The surface this binder covers is an edge of strands together with the loops beside them, on a small cupin-fold protein, mannose-6-phosphate isomerase from Thiohalomonas denitrificans; the sequence used may be only one domain of it. Enzymes of this name interconvert mannose 6-phosphate and fructose 6-phosphate. The surface is mixed in character: greasy side chains on the strands, glycines and exposed backbone in the loops, a few acidic residues, and a tyrosine near the chain's end. The binder is a nanobody, a single antibody domain that reaches its target mainly through three loops, CDR1, CDR2 and CDR3. Every structure and every binding outcome described here is computed; none has been measured at the bench.

Target sequence: MRTYTIMPENGFHVLGKSDRSEAATMVLEAGETTGGADNRHSGSDQWLYVLQGSGEATVGDASVGLTPGMLLLIEAGETHQVSASPDGPLQTLNFYAPPAY

Starting nanobody sequence: QVQLVESGGGSVQAGGSLRLSCAASGSISDFKTMGWFRQAPGKEREGVAALIVGPGFPYYADSVKGRFTVSLDNAKNTVYLQMNSLKPEDTALYYCAASDRLYSGILLPSEVDYWGQGTQVTVSA

In silico complex, binder last:
């Protein structure tokens, strides 16, 4: 058994992984966006949970506003881009199945 | 053999913009971290931007934050550095860099597994 305390800090940080899954935090500063429109994980699903803040996710051609408590599934191979609102940082907890990193 | 080839360098006046491209001979998805370095005359090579492949999460040196944007295009197997509001102190030879390992920040030179040949950027007053 392994436990992790989620203490989000700016950047992308892997918390831990097993053979079957991986957990990471991603914190974007206010107004920041992940680079490029066709980011993807060709072999892994990504579950993105919004811990704090707001922003927007684009997955393929669809967009959705991000708010705390929201859980987004990005399936393997789907392109995506995530942006933080200009009003503050966007803090997320992410799971990859299988591990991506 | 992995090769990284930069293009898009050139001369521009202060306040101008350039976009650098880095084409990879292998798949960009095989790398964990990619980035850009620069080396001005008489100075050490310094990291300016990095991107975690997959999420596309960017990191920037303080000196370029807000002016430079790193991005990637998986379909073209290319990483970009968009440079806006260029200053004379941005004059340097710019290198594309890649690592097989994940690094949560600007790469150090010792963390780079693959280097490009470099492309010159010259910013005149």
């Amino acid at each position: 058994m392994r436990t992790y305390t989620i203490m989000p800090e700016n950047g992308f940080h892997v918390l831990g992984k097993s053979d079957r899954s991986e957990a990471a935090t991603m914190v974007l500063e206010a107004g920041e966006t992940t680079g490029g429109a066709d980011n993807r994980h060709s072999g892994s699903d990504q579950w993105l949970y919004v811990l704090q803040g707001s922003g927007e996710a684009t997955v393929g051609d669809a967009s959705v506003g991000l708010t705390p408590g929201m859980l987004l599934l990005i399936e393997a191979g789907e392109t995506h881009q995530v942006s933080a609102s200009p009003d503050g940082p966007l803090q997320t907890l992410n799971f990859y199945a299988p591990p991506a990193y | 053999q992995v090769q990284l080839v930069e293009s898009g360098g050139g001369s521009v006046q202060a306040g101008g913009s350039l976009r650098l491209s880095c084409a990879a001979s292998g798949s960009i998805s095989d790398f964990k971290t990619m980035g850009w370095f620069r080396q001005a005359p008489g100075k050490e090579r310094e990291g300016v931007a990095a991107l975690i492949v997959g999420p596309g999460f960017p990191y920037y040196a303080d000196s370029v934050k807000g002016r430079f944007t790193v991005s990637l295009d998986n379909a073209k197997n290319t990483v970009y550095l968009q440079m806006n509001s260029l200053k004379p102190e941005d004059t340097a030879l710019y290198y594309c860099a890649a690592s097989d390992r994940l690094y949560s920040g600007i790469l150090l030179p010792s963390e780079v597994d693959y280097w490009g040949q470099g492309t010159q950027v010259t910013v005149s007053a």

Residues are numbered sequentially along each chain as shown. In the starting design, CDR2 does much of the work. Binder residue F57 lies against G11, F12, M26, V27 and L28 of the target, while I52 and P55 rest on the target's F12 and Y101. Y59 touches G11, and its side chain hydrogen-bonds to the backbone of F12. G54 and G56 pair backbone to backbone with R40 and G35, and the backbone of V53 bonds to Y101. From CDR1, the side chain of K32 bonds to the backbone of A100. From CDR3, L102 sits on F12 and Y101, and the side chain of S104 bonds to the backbone of F12. The framework adds a salt bridge from K65 to E29, contact between S71 and G35, and hydrogen bonds from N74 and A75 to D38. It also places D73 near D38, two like charges close together. This design is the first incumbent.

The first round makes one mutation in CDR2, G56→Y, and the variant is predicted to bind worse than the incumbent. G56 pairs with the backbone of the target's G35. The placement of Y56 is too uncertain to say what replaces that pairing, but the large side chain may be hard to fit where glycine had none. The starting design remains the incumbent.

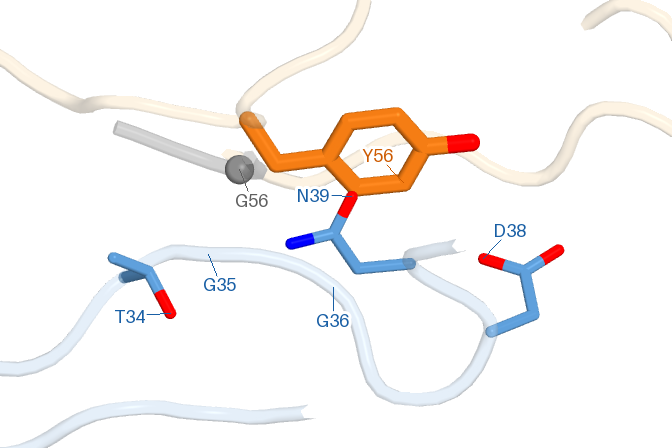
G56→Y beside T34, G35, G36, D38 and N39 of the target, with the old side chain in gray, the new one in orange and the target's residues in blue. These views use one predicted model apiece and draw its polar contacts as dashes; the text follows the consensus of the predictions, so the two can differ.

The second round combines G54→Y and F57→V, both in CDR2. Together they are predicted to bind far worse. G54 had its backbone pairing with R40, and F57 its broad contact with G11, F12, M26, V27 and L28. Neither new residue is placed reliably. Valine offers less greasy surface than phenylalanine, which may contribute, but the round cannot divide the loss between the two positions. Neither mutation is kept.

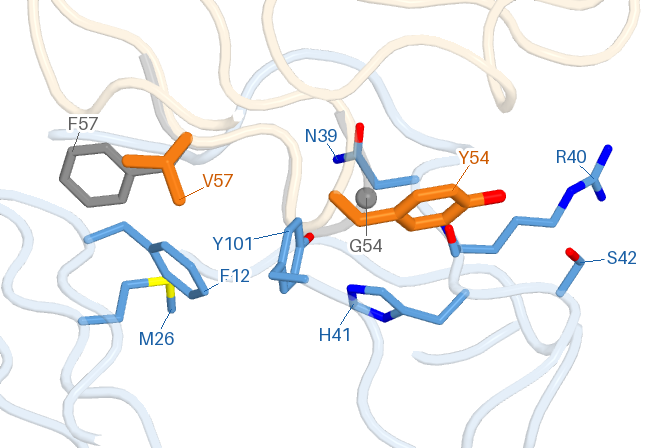
G54→Y and F57→V laid onto the earlier design's pose, near F12, M26, N39, R40, H41, S42 and Y101 of the target.

Next come K32→L in CDR1 and G54→Y in CDR2, and this pair too is predicted to bind far worse than the incumbent. The change at 32 removes a lysine whose side chain bonds to the backbone of A100, and leucine, being nonpolar, cannot make such a bond. Position 54 again exchanges glycine for a bulky ring. With both new side chains poorly resolved, the blame stays shared, and the incumbent stands.

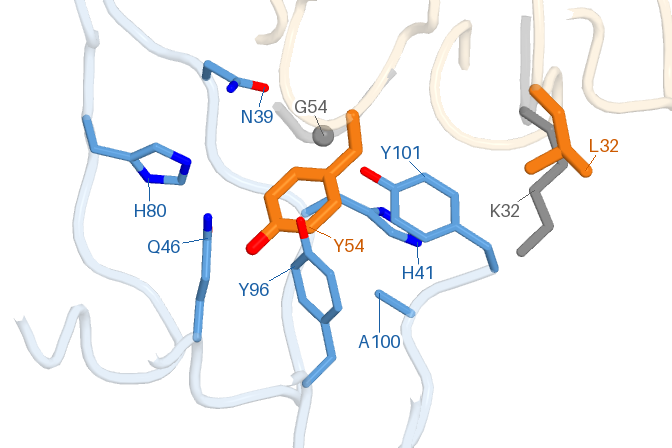
K32→L and G54→Y, drawn with N39, H41, Q46, H80, Y96, A100 and Y101 of the target.

The fourth round tests position 54 alone, with G54→D. The prediction is worse binding. Aspartate is smaller than tyrosine and carries a negative charge, which might have been expected to suit a neighbor such as R40. The glycine, however, meets R40 through backbone alone, and a likely reading is that any side chain here is unwelcome. The pose of D54 is not dependable enough to show more, and G54 is retained.

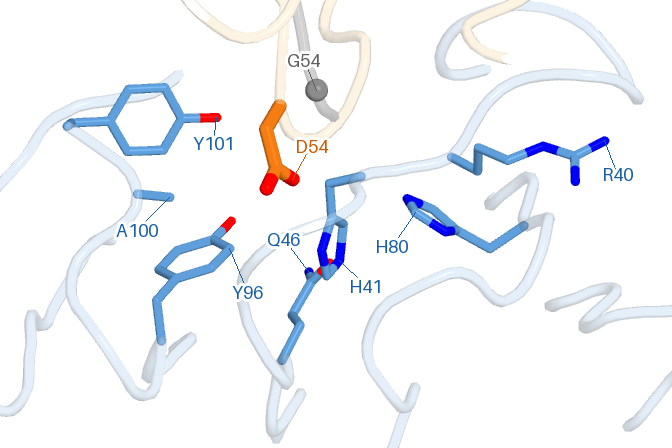
G54→D near R40, H41, Q46, H80, Y96, A100 and Y101 of the target.

In the fifth round F57→Y in CDR2 is paired with R101→E in CDR3, and the double mutant is predicted to bind far better. Y57 keeps every contact F57 had with G11, F12, M26, V27 and L28, and its side chain adds hydrogen bonds to the backbones of G11 and V27. Position 101 has no steady contact with the target before or after. The contacts therefore point to tyrosine, which joins an aromatic ring to a polar group, though the two mutations are never separated. Elsewhere L51 now touches G35, N74 reaches the side chain of D38, and K32 gives up its bond to A100. Both mutations are carried forward in the new incumbent.

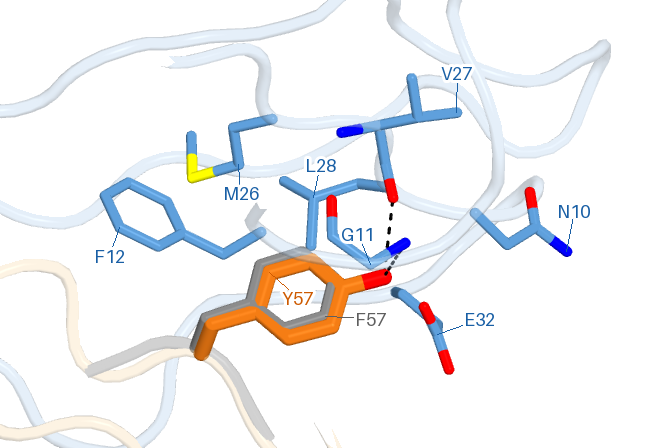
F57→Y among N10, G11, F12, M26, V27, L28 and E32 of the target.

Round six turns to CDR3 with S104→H, which is predicted to bind far worse than the new incumbent. The serine is small, and its side chain bonds to the backbone of F12. Histidine is also polar but much larger, so crowding is a plausible cause; its position is too uncertain to confirm this. S104 stays.

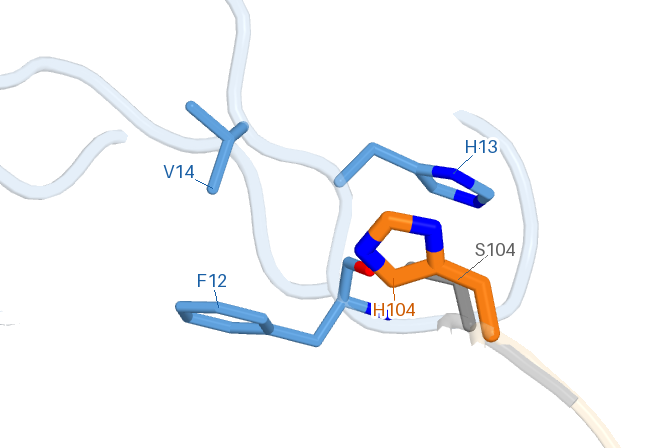
S104→H near F12, H13 and V14 of the target.

The seventh round, also in CDR3, is L102→S. Far worse binding is predicted. L102 rests on the target's F12 and Y101, a greasy side chain against two aromatic ones. Serine is smaller and polar, and probably cannot replace that contact, although no trustworthy placement of it is available. The leucine is kept.

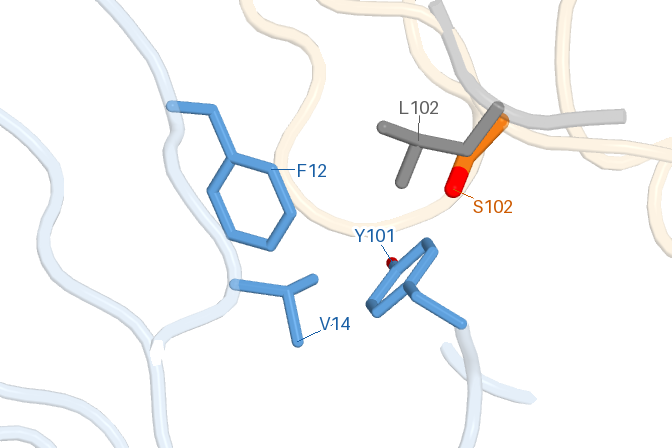
L102→S beside F12, V14 and Y101 of the target.

Round eight changes two tyrosines of CDR2 at once, Y57→M and Y59→R, and the result is predicted to bind far worse. M57 still touches G11, F12, M26 and L28, but loses V27 and both backbone hydrogen bonds. R59 exchanges its contacts with G11 and F12 for bonds to N10 and the backbone of V27 and a salt bridge with E32. The whole pose shifts, and contacts of K32 and I52 with Y101, and of L51 with G35, disappear. New polar and charged contacts apparently do not make up for what the tyrosines provided, but their separate shares are unknown. The incumbent is unchanged.

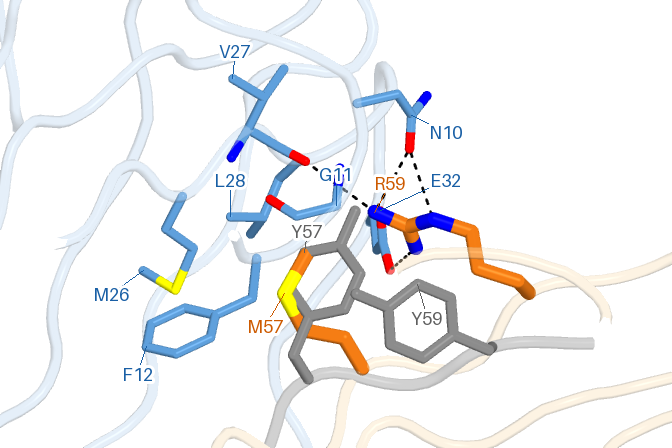
Y57→M and Y59→R with N10, G11, F12, M26, V27, L28 and E32 of the target.

Round nine is a single mutation in the same loop, Y57→E, predicted to bind far worse than the incumbent. Here position 57 is tested alone. The tyrosine meets a largely nonpolar patch, and a negative charge is likely to be a poor match for it. E57 has no reliable placement, so the inference rests on chemistry more than on observed contacts. Y57 remains.

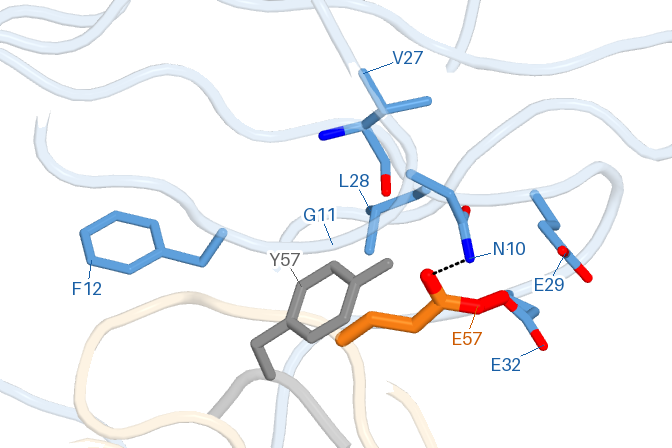
Y57→E near N10, G11, F12, V27, L28, E29 and E32 of the target.

The tenth round joins I52→L in CDR2 to L102→N in CDR3. The pair is predicted to bind far worse. Both original residues lie on F12 and Y101. Leucine is as greasy as isoleucine and differs in shape, whereas asparagine brings a polar group to a nonpolar contact, which may be the more serious change. Neither new side chain is confidently placed, and the round does not isolate either one. Both mutations are dropped.

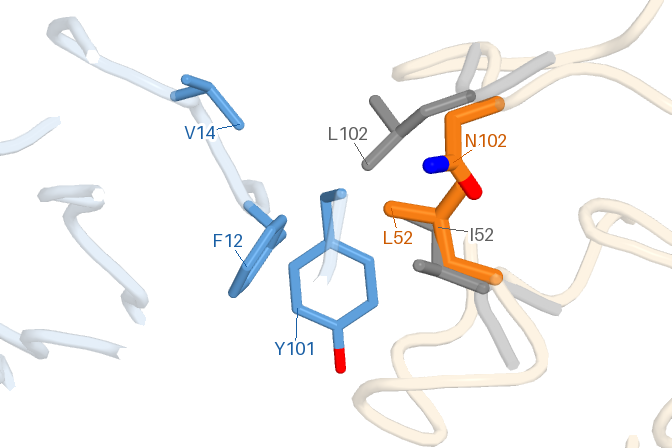
I52→L and L102→N around F12, V14 and Y101 of the target.

Round eleven makes two CDR2 mutations, V53→I and P55→S, and the new design is predicted to bind better. I53 keeps the backbone hydrogen bond to Y101 that V53 made. S55 still touches F12; it gives up its packing against Y101 but gains a backbone hydrogen bond to that residue. L102 also reaches V14, while L51 loses G35 and N74 loses the side chain of D38. The extra backbone bond at 55 may help, yet the pair was made together and the credit cannot be assigned. Both mutations enter the incumbent.

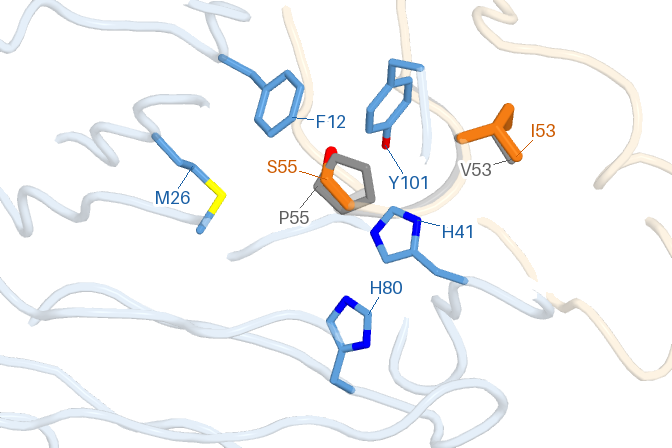
V53→I and P55→S near F12, M26, H41, H80 and Y101 of the target.

In round twelve the only mutation is K32→Y, in CDR1, and it is predicted to bind better than the incumbent. By this stage K32 was lying against the target's Y101, and Y32 does the same. The recorded contact is thus unchanged in kind; an aromatic ring may simply suit an aromatic neighbor better than a charged chain does. Y32 is carried forward.

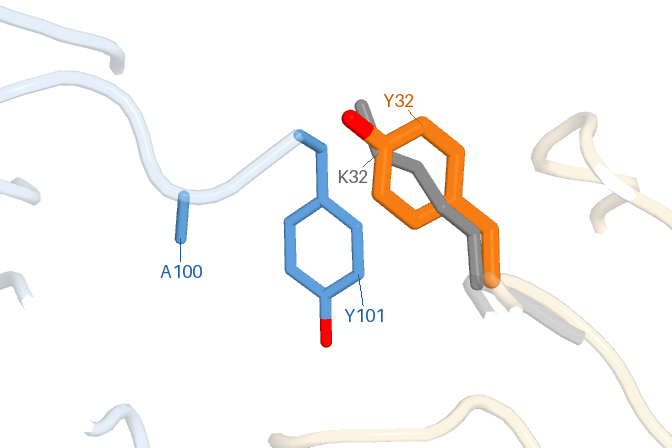
K32→Y beside A100 and Y101 of the target.

Round thirteen pairs Y32→I in CDR1 with S104→D in CDR3, and is predicted to bind far worse. I32 still touches Y101. D104 loses the serine's bond to the backbone of F12 and instead bonds to and packs against H13. The backbone pairings of G54 with R40 and L72 with G35 also vanish. The larger, charged aspartate may be a poor substitute for serine, but with two mutations present this stays tentative. The incumbent holds.

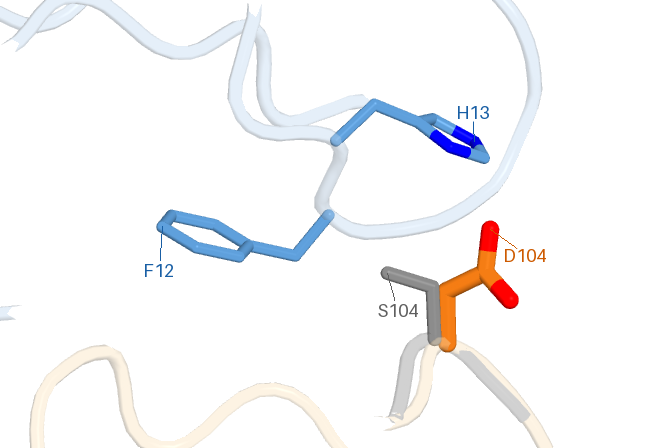
S104→D near F12 and H13 of the target.

The next round combines I52→L and G54→Y, both in CDR2, and far worse binding is predicted. I52 touches F12 and Y101, and G54 pairs with the backbone of R40. Tyrosine's bulk at 54 is a reasonable suspect, given how glycine is used there, but neither replacement is clearly placed and the effect of leucine is not isolated. I52 and G54 both stay.

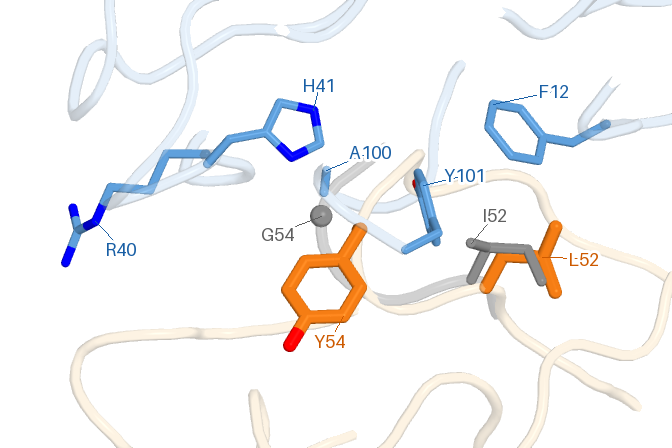
I52→L and G54→Y with F12, R40, H41, A100 and Y101 of the target.

Round fifteen tries G54→D again, now on the improved background, where it is predicted to bind far worse. The loss is larger than the same mutation showed against the starting design. Glycine's pairing with R40 is again at stake, and the added side chain may again be the difficulty. Its uncertain pose does not explain why the penalty has grown. G54 is kept.

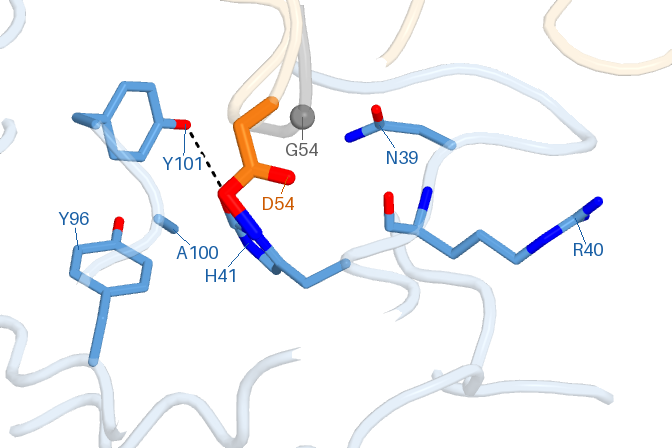
G54→D near N39, R40, H41, Y96, A100 and Y101 of the target.

Round sixteen takes Y59→M alone, in CDR2, and the prediction is worse binding than the incumbent's. Y59 touched G11 and bonded to the backbone of F12; M59 has no steady contact with the target. Methionine lacks tyrosine's polar group, so it cannot be expected to restore the bond. Y57 also loses V27 and S104 loses its bond to F12, while L51 regains G35. Y59 is retained.

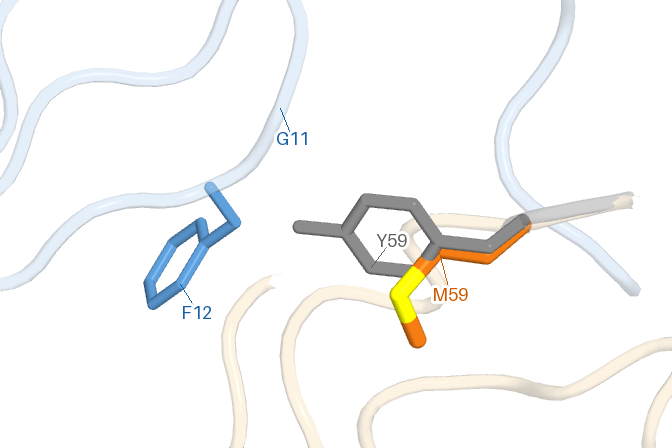
Y59→M beside G11 and F12 of the target.

In round seventeen the mutation is G56→E, and it is predicted to bind far worse. As with the earlier tyrosine at this position, a glycine that pairs with the backbone of G35 receives a large side chain, and size is the explanation that fits both. E56 cannot be placed with confidence. The incumbent does not change.

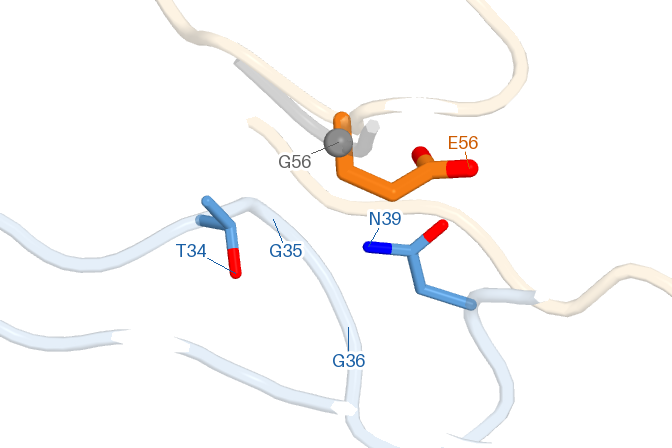
G56→E near T34, G35, G36 and N39 of the target.

Round eighteen carries I53→F and Y59→L, again in CDR2, and the pair is predicted to bind far worse. F53 preserves the backbone bond to Y101, but L59 makes no steady contact, so the tyrosine's links to G11 and F12 are gone. The pairings of G54 with R40 and L72 with G35 are lost too, as is the contact of S71 with G35. Leucine's lack of a polar group may matter, though phenylalanine's share is unknown. Neither is adopted.

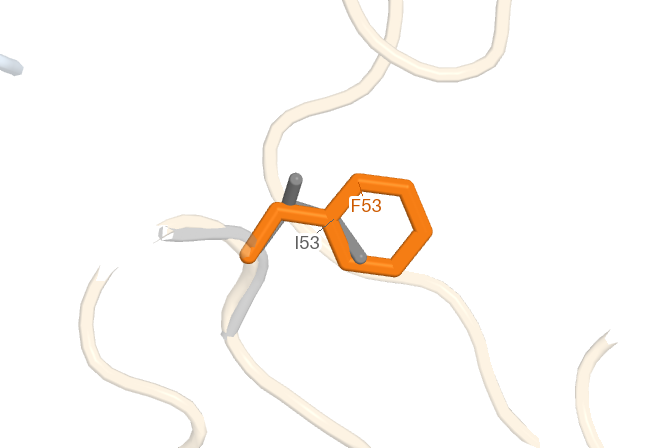
I53→F, in a view where no target residue is close enough to be drawn.

Round nineteen returns position 53 to its original residue with I53→V and adds G54→Y. The combination is predicted to bind far worse than the incumbent. V53 once made the same backbone bond to Y101 as I53, so the bulky ring at 54 seems the likelier problem, but neither residue has a dependable pose here and the two are not tested apart. The incumbent is left as it was.

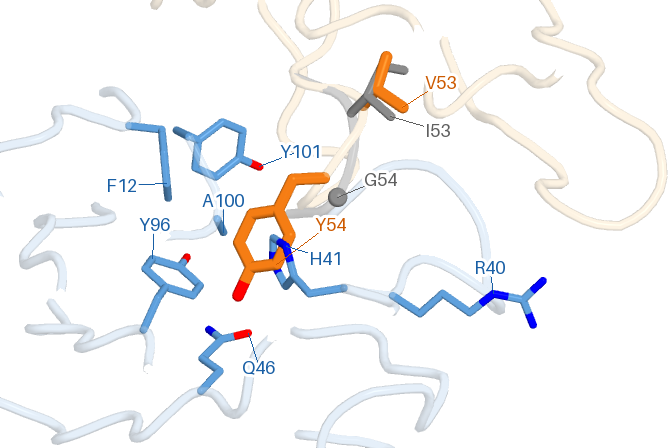
I53→V and G54→Y laid onto the earlier design's pose, near F12, R40, H41, Q46, Y96, A100 and Y101 of the target.

The best design overall is therefore the one reached with K32→Y, which also carries V53→I, P55→S, F57→Y and R101→E. It is predicted to bind far better than the starting nanobody, and its modelled interface is confident.

Best nanobody sequence: QVQLVESGGGSVQAGGSLRLSCAASGSISDFYTMGWFRQAPGKEREGVAALIIGSGYPYYADSVKGRFTVSLDNAKNTVYLQMNSLKPEDTALYYCAASDELYSGILLPSEVDYWGQGTQVTVSA

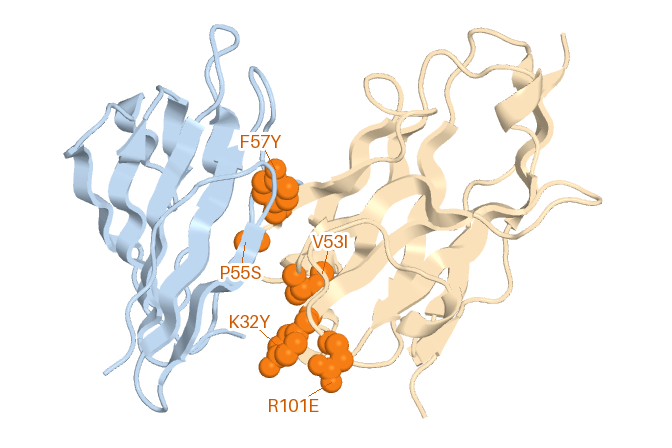
The whole complex, with the target in pale blue, the nanobody in pale orange and the side chains that differ from the start as orange spheres.

For this target, the predictions favor a binder whose CDR2 combines aromatic side chains with bare backbone. Position 57 faces the greasy patch of G11, F12, M26, V27 and L28, and tyrosine is the favored residue: it fills the patch and also bonds to the backbone there. Glutamate alone is predicted to do great harm, and valine and methionine appear only in poor combinations. Position 59 also favors tyrosine, for its contact with G11 and its bond to F12; methionine alone is predicted to be worse, and arginine and leucine fare badly alongside other mutations.

Positions 54 and 56 are best left as glycine, since they meet R40 and G35 through backbone, and every side chain tried at either one accompanies a predicted loss. Around F12 and Y101, the predictions favor a greasy residue at 102, where serine alone is costly, and an aromatic one at 32, where tyrosine improves on lysine. Isoleucine at 52 makes a similar greasy contact, but leucine was never tried there by itself. At 104 a small polar serine suits the backbone of F12; histidine is predicted to be far worse, and aspartate fails in company with another change.

Isoleucine at 53 and serine at 55 are favored only as a pair, and glutamate at 101 only together with tyrosine at 57. The framework contacts, including the salt bridge from K65 to E29 and the bonds from N74 and A75 to D38, are untested and seem sensible to preserve. What the predictions advise against is bulk at the two glycines, charge against the greasy patch, and polar replacements for the leucine at 102.